User: The target is Sporulation initiation factor Spo0A C-terminal domain-containing protein, from Eubacteriales.

Target sequence: MMTNKIYGLLSSLGITANYAGFFYVADAVSMAFSDTGNLLLVTKRLYPQIAKRYNTSAKNVERNIRTIINVAWENNPQLLVDLAQNPLPCKPTPSEFIAILTISLLHSESA

Starting minibinder: DSDDYEDDLRRRYRSAKRGNSYGDIIAVIFEIIRYAENDDDDEEEEEELLKFIIEFLRKFKKQ

The two are predicted to dock like this:
């Protein structure tokens, strides 16, 4: 199941399910995996859909995802670089972070 | 100008594809995402470009 692969990636970045953003990122990546156009529509499509599912605001969804990115960047920035297969000059934005995880999973599925 | 930026992205994609460089293709994808994030222009054309590049990437190389 794709969800378990997403959870595994988050865990390797030091992200646990005690973060609300854990579930928000997992949902965002799952939706982007199903339709990669969602990577251009994170704020306009993904945040509102996630906010509705968890009975919260899109602003709160974004805030919690940014918290996740801070944790991942501090815990294992090299893993993020490896997943992106690219230098990361600074902390990725929420859209870039979701894209890194989504593309990594898409590429491994093509194996 | 957003049109000039999109043309530059397409040229960089073609160059990365010609050079057979997975990392360069990933870099183009990230630039498309950054551009869309900072611009409220027509996302449909960018979406089609992104999907095309990702489909090429899926076939590029196994890990």
């Amino acid at each position: 199941m794709m969800t378990n692969k997403i959870y595994g990636l988050l865990s390797s970045l030091g992200i646990t399910a005690n973060y609300a953003g854990f579930f928000y990122v997992a949902d965002a990546v799952s939706m982007a995996f199903s339709d990669t156009g969602n990577l251009l529509l994170v704020t306009k499509r993904l945040y509102p859909q996630i906010a509705k599912r968890y009975n919260t605001s899109a602003k709160n969804v974004e805030r919690n995802i940014r918290t996740i990115i801070n944790v991942a960047w501090e815990n294992n920035p090299q893993l993020l670089v490896d997943l992106a297969q690219n230098p990361l000059p600074c902390k990725p934005t929420p859209s870039e972070f979701i894209a890194i995880l989504t593309i990594s999973l898409l590429h491994s599925e093509s194996a | 100008d957003s049109d000039d930026y999109e043309d530059d992205l397409r040229r960089r994609y073609r160059s990365a594809k010609r050079g057979n460089s997975y990392g360069d293709i990933i870099a183009v994808i990230f630039e498309i995402i950054r551009y869309a994030e900072n611009d409220d222009d027509d996302e449909e054309e960018e979406e089609e470009l992104l999907k095309f590049i990702i489909e090429f990437l899926r076939k590029f190389k196994k890990q």

Expert: All structures and binding effects here are computed estimates, with no experimental test behind them.

User: What do L49→A, F60→Y and K61→A do together in the binder?

Expert: The design ranks worse than the start. None of these residues has a steady target contact beforehand, and the variant cannot be placed reliably, so contacts do not explain the decline.

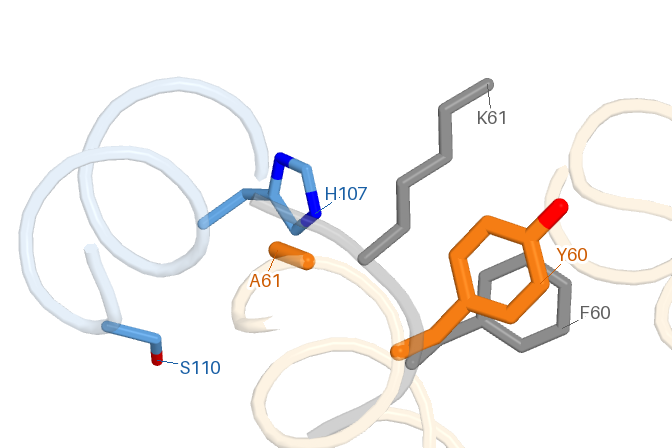
K61→A and F60→Y overlaid on the earlier pose near target H107 and S110, with old side chains gray, new ones orange and target residues blue. Throughout, dashed lines are the polar contacts of just the one model drawn; only those that persist from model to model count as bonds in the text.

User: And Y22→Q, in the binder's second helix?

Expert: Predicted affinity decreases. Y22 rests against target Q85 and H107. Glutamine keeps both and hydrogen-bonds to target S104 and the L83 backbone, but the binder shifts and its K51 loses a salt bridge to target D35. The new hydrogen bonds apparently cannot replace a broad aromatic ring.

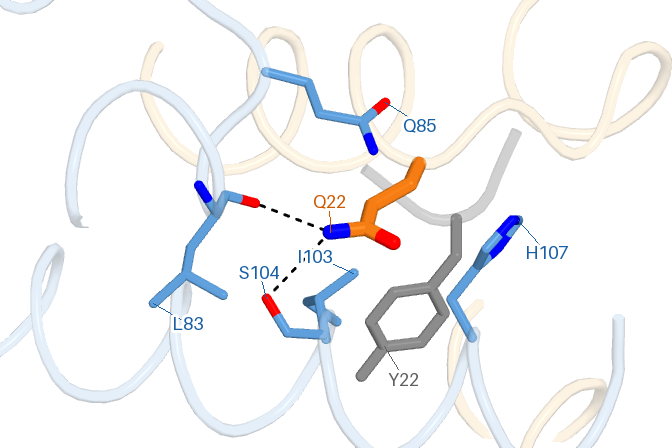
Y22→Q near target L83, Q85, S104 and H107, with the old binder overlaid on the new pose.

User: What about I32→Y, I33→K and R34→F?

Expert: The combination is computed to be strongly unfavorable. Originally, I32 touches target L40, I33 touches target S95, and R34 forms a salt bridge with target E96. No dependable pose emerges afterward. Phenylalanine cannot form that bridge, but no single substitution can be blamed.

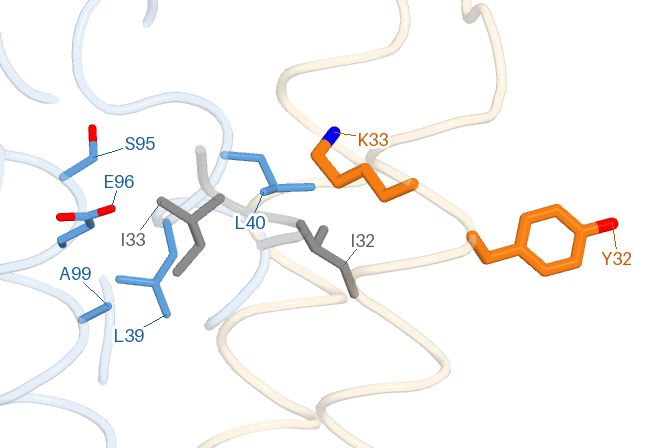
I33→K and I32→Y overlaid on the earlier pose near target L40, S95 and E96.

User: How does F30→E fare?

Expert: It ranks far worse. F30, in the second helix, lies against target A84 and I100, while the variant's placement is uncertain. Putting a charge on this nonpolar patch, close to acidic target E96, is probably costly.

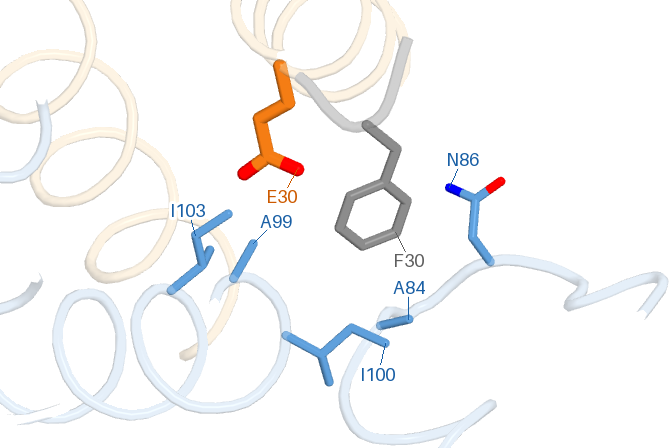
F30→E overlaid on the earlier pose near target A84, I100 and I103.

User: What happens with A16→V, A27→K and D42→T?

Expert: Predicted affinity is essentially unchanged, so the start remains the running best. Position 16 stays off the interface, and position 27 still only grazes target N86. Loop residue T42 gains contact with target L40 and L41, while binder E43 loses its salt bridge to target K44, perhaps offsetting that gain.

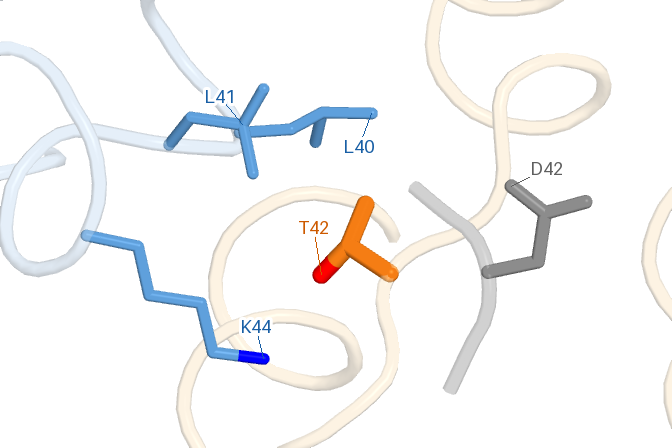
D42→T near target L40, L41 and K44, with the old binder overlaid on the new pose.

User: And F60→Y alone?

Expert: It ranks about the same and is not kept. Neither ring contacts the target steadily from this loop position.

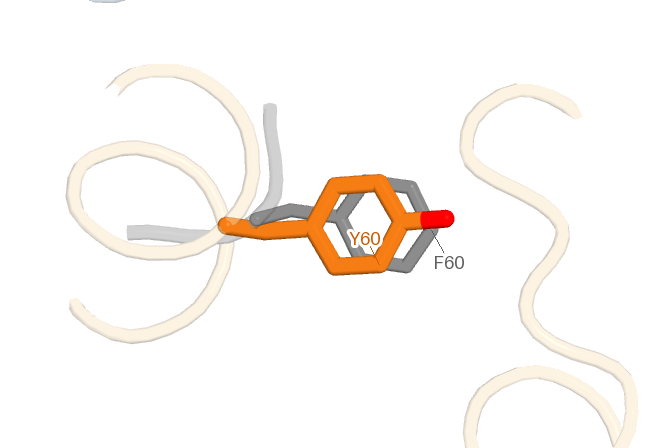
F60→Y, with no target residue close enough to show.

User: What about E46→F, L50→I and K62→A?

Expert: Together they are predicted to improve binding, giving a new running best. In the third helix, position 46 still just brushes target L40, and I50 packs against it as leucine did. Position 62 loses a marginal contact with target H107. Elsewhere, binder I54 gains target I103, F30 trades target A84 for E96, and I33 loses target S95. Better nonpolar packing may help, though the credit cannot be divided.

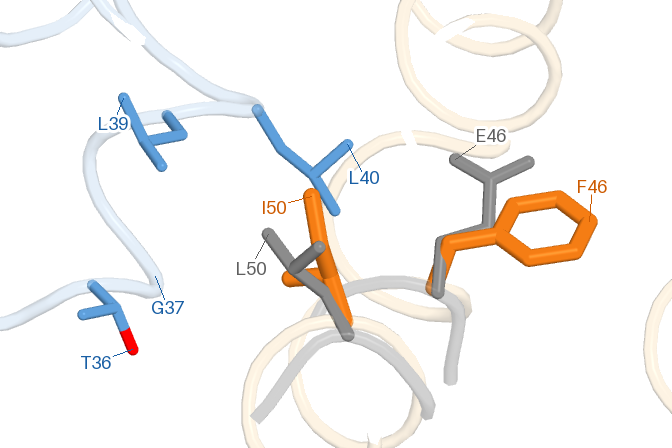
L50→I and E46→F near target T36, G37 and L40.

User: On that design, what does E37→Y do?

Expert: Predicted affinity decreases. E37, in the second helix, hydrogen-bonds to target S95, whereas tyrosine bonds to target R66 instead. Binder I26 and I54 both lose target I103, suggesting that the bulky ring disturbs how the helices sit.

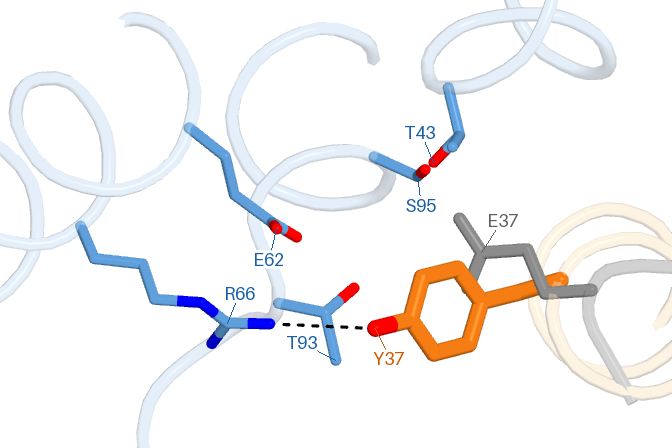
E37→Y near target R66, T93 and S95.

User: And E37→G?

Expert: This is computed to be unfavorable too. Glycine makes no steady target contact and tends to weaken helices. Both replacements give up the hydrogen bond to target S95, so that bond plausibly matters, beyond any question of bulk.

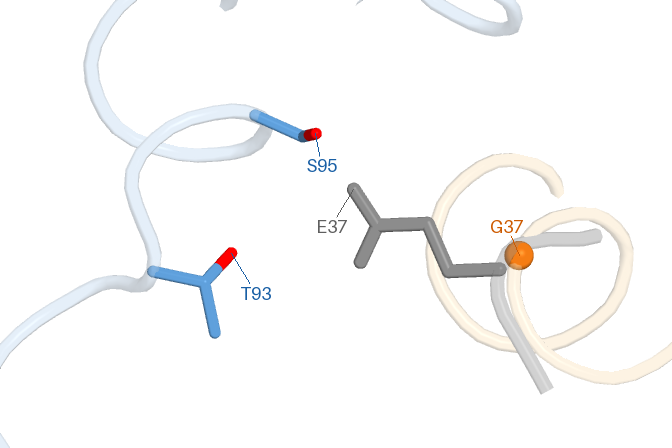
E37→G near target T93 and S95.

User: What does A27→K do by itself?

Expert: It ranks better and joins the running best. Alanine hardly reaches target N86, while the longer lysine lies against it, probably adding useful contact area. The earlier neutral design containing K27 lacked this packing and differed at other positions.

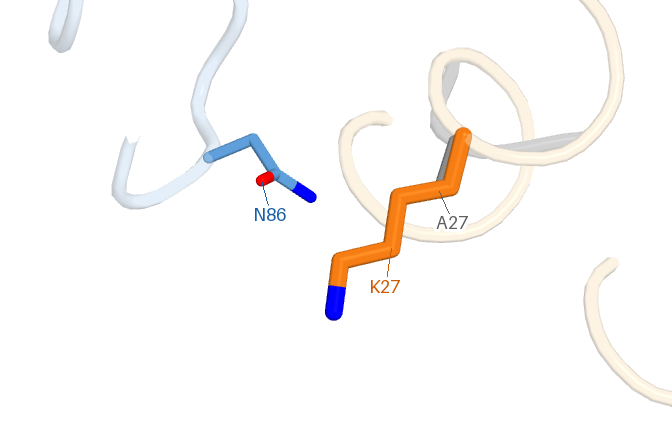
A27→K beside target N86.

User: How does Y22→Q fare in this background?

Expert: Predicted affinity decreases sharply. Tyrosine here covers target A84, Q85 and H107. Glutamine hydrogen-bonds to Q85 and still touches H107, but loses A84. Binder K27 also leaves target N86, and I54 leaves target I103, so the ring may steady the wider interface.

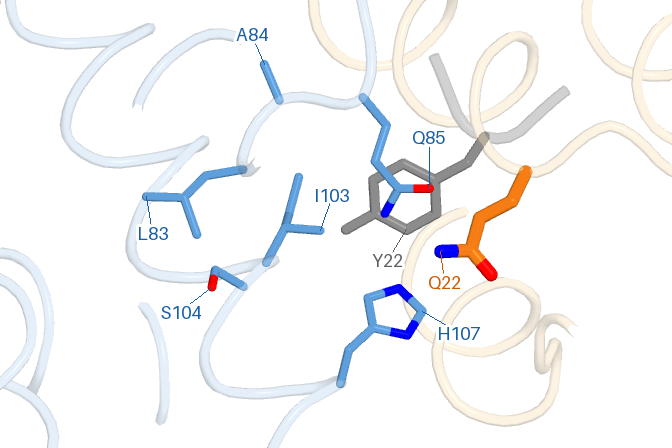
Y22→Q near target A84, Q85 and H107.

User: What about A36→V?

Expert: It is computed to be favorable and is carried forward. In the second helix, alanine touches target L40, while valine reaches both L40 and L41. Binder D40 also gains contact with L41, though it loses a salt bridge to target K44. The larger nonpolar side chain likely fits these leucines more snugly.

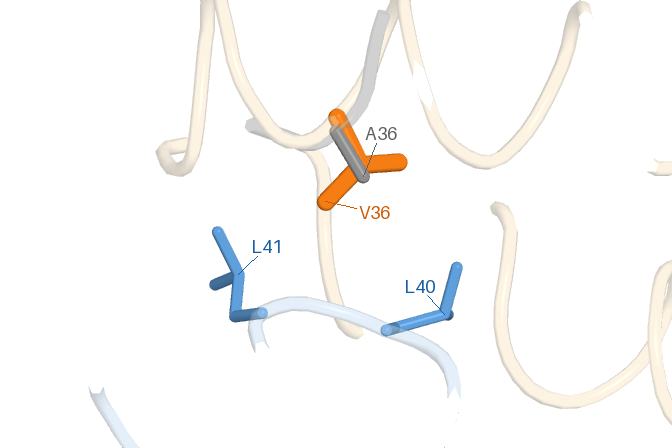
A36→V beside target L40 and L41.

User: And L49→A alone?

Expert: The design ranks worse. Neither residue at this third-helix position contacts the target steadily, yet binder V36 and D40 lose target L41, and E43 loses a salt bridge to target R45. Leucine may support the interface indirectly through the binder's own fold.

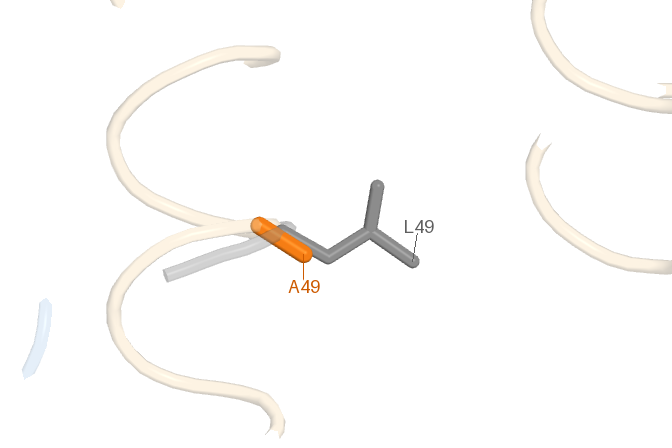
L49→A, with no target residue close enough to show.

User: What do Y22→Q, I29→V and F46→L do together?

Expert: They are predicted to impair binding greatly. Q22 hydrogen-bonds to target S104 and the L83 backbone, V29 retains isoleucine's contact with target I103, and L46 loses a faint touch on target L40. The binder shifts, taking V36 off target L40 and L41. This fits the earlier Y22→Q results, though the other substitutions may contribute.

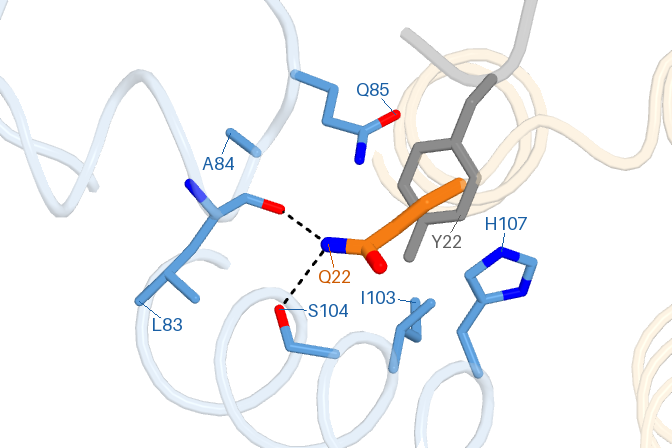
Y22→Q near target L83, Q85, S104 and H107.

User: What about F60→Y on the current running best?

Expert: Here it ranks worse. Position 60 hydrogen-bonds through its backbone to target H107 with either side chain, so the contacts leave the decline unexplained.

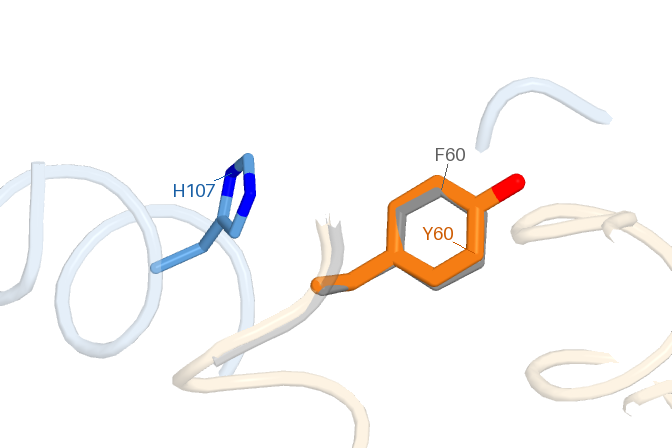
F60→Y beside target H107.

User: And Y22→Q with I29→V and K61→A?

Expert: Predicted affinity decreases steeply. Q22 keeps target Q85 but loses A84 and H107, and the shorter V29 scarcely reaches target I103. A61 gains contact with H107, while binder V36 loses target L41. Thinner packing is a plausible cause, without singling out any substitution.

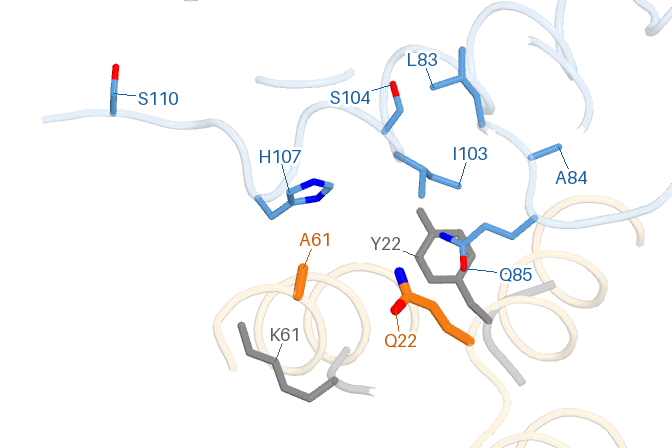
Y22→Q and K61→A near target Q85, I103 and H107.

User: Which design is best overall?

Expert: The one carrying A27→K, A36→V, E46→F, L50→I and K62→A. It ranks far better than the start, and its interface is modeled with confidence.

Final sequence: DSDDYEDDLRRRYRSAKRGNSYGDIIKVIFEIIRYVENDDDDEEEFEELIKFIIEFLRKFKAQ

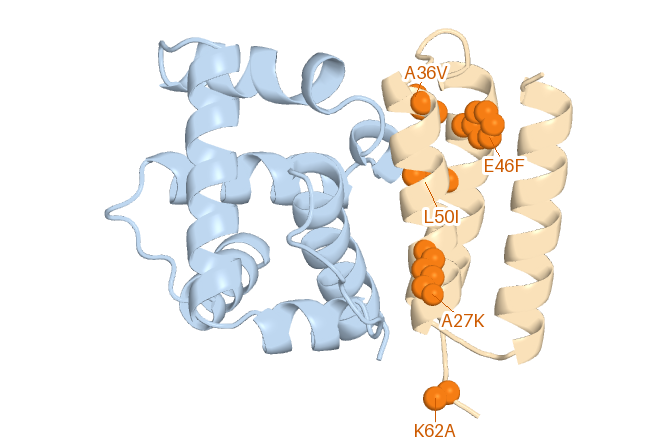
The final complex, with the target pale blue, the binder pale orange and side chains that differ from the start as orange spheres.

User: What does this target want from a binder?

Expert: The predictions favor broad nonpolar packing from the second and third helices. Binder positions 22 and 30 suit aromatic rings, with Y22 against target A84, Q85 and H107, and F30 against target E96 and I100. Aliphatic side chains cover the other hydrophobic patches: binder I26, I29, I54 and L57 meet target I103, while V36 and I50 meet target L40, with V36 also reaching L41.

Around these, the models favor a long lysine at binder position 27 beside target N86, and a glutamate at 37 bonding to target S95. Salt bridges join binder R34 to target E96, binder E43 to target K44 and R45, and binder K51 to target D35, though their individual value is untested.

The predictions argue against glutamine at binder position 22, glutamate at 30, tyrosine or glycine at 37, and replacing 32 to 34 together with tyrosine, lysine and phenylalanine. They also favor keeping F60 over tyrosine and L49 over alanine, even though L49 makes no steady contact with the target.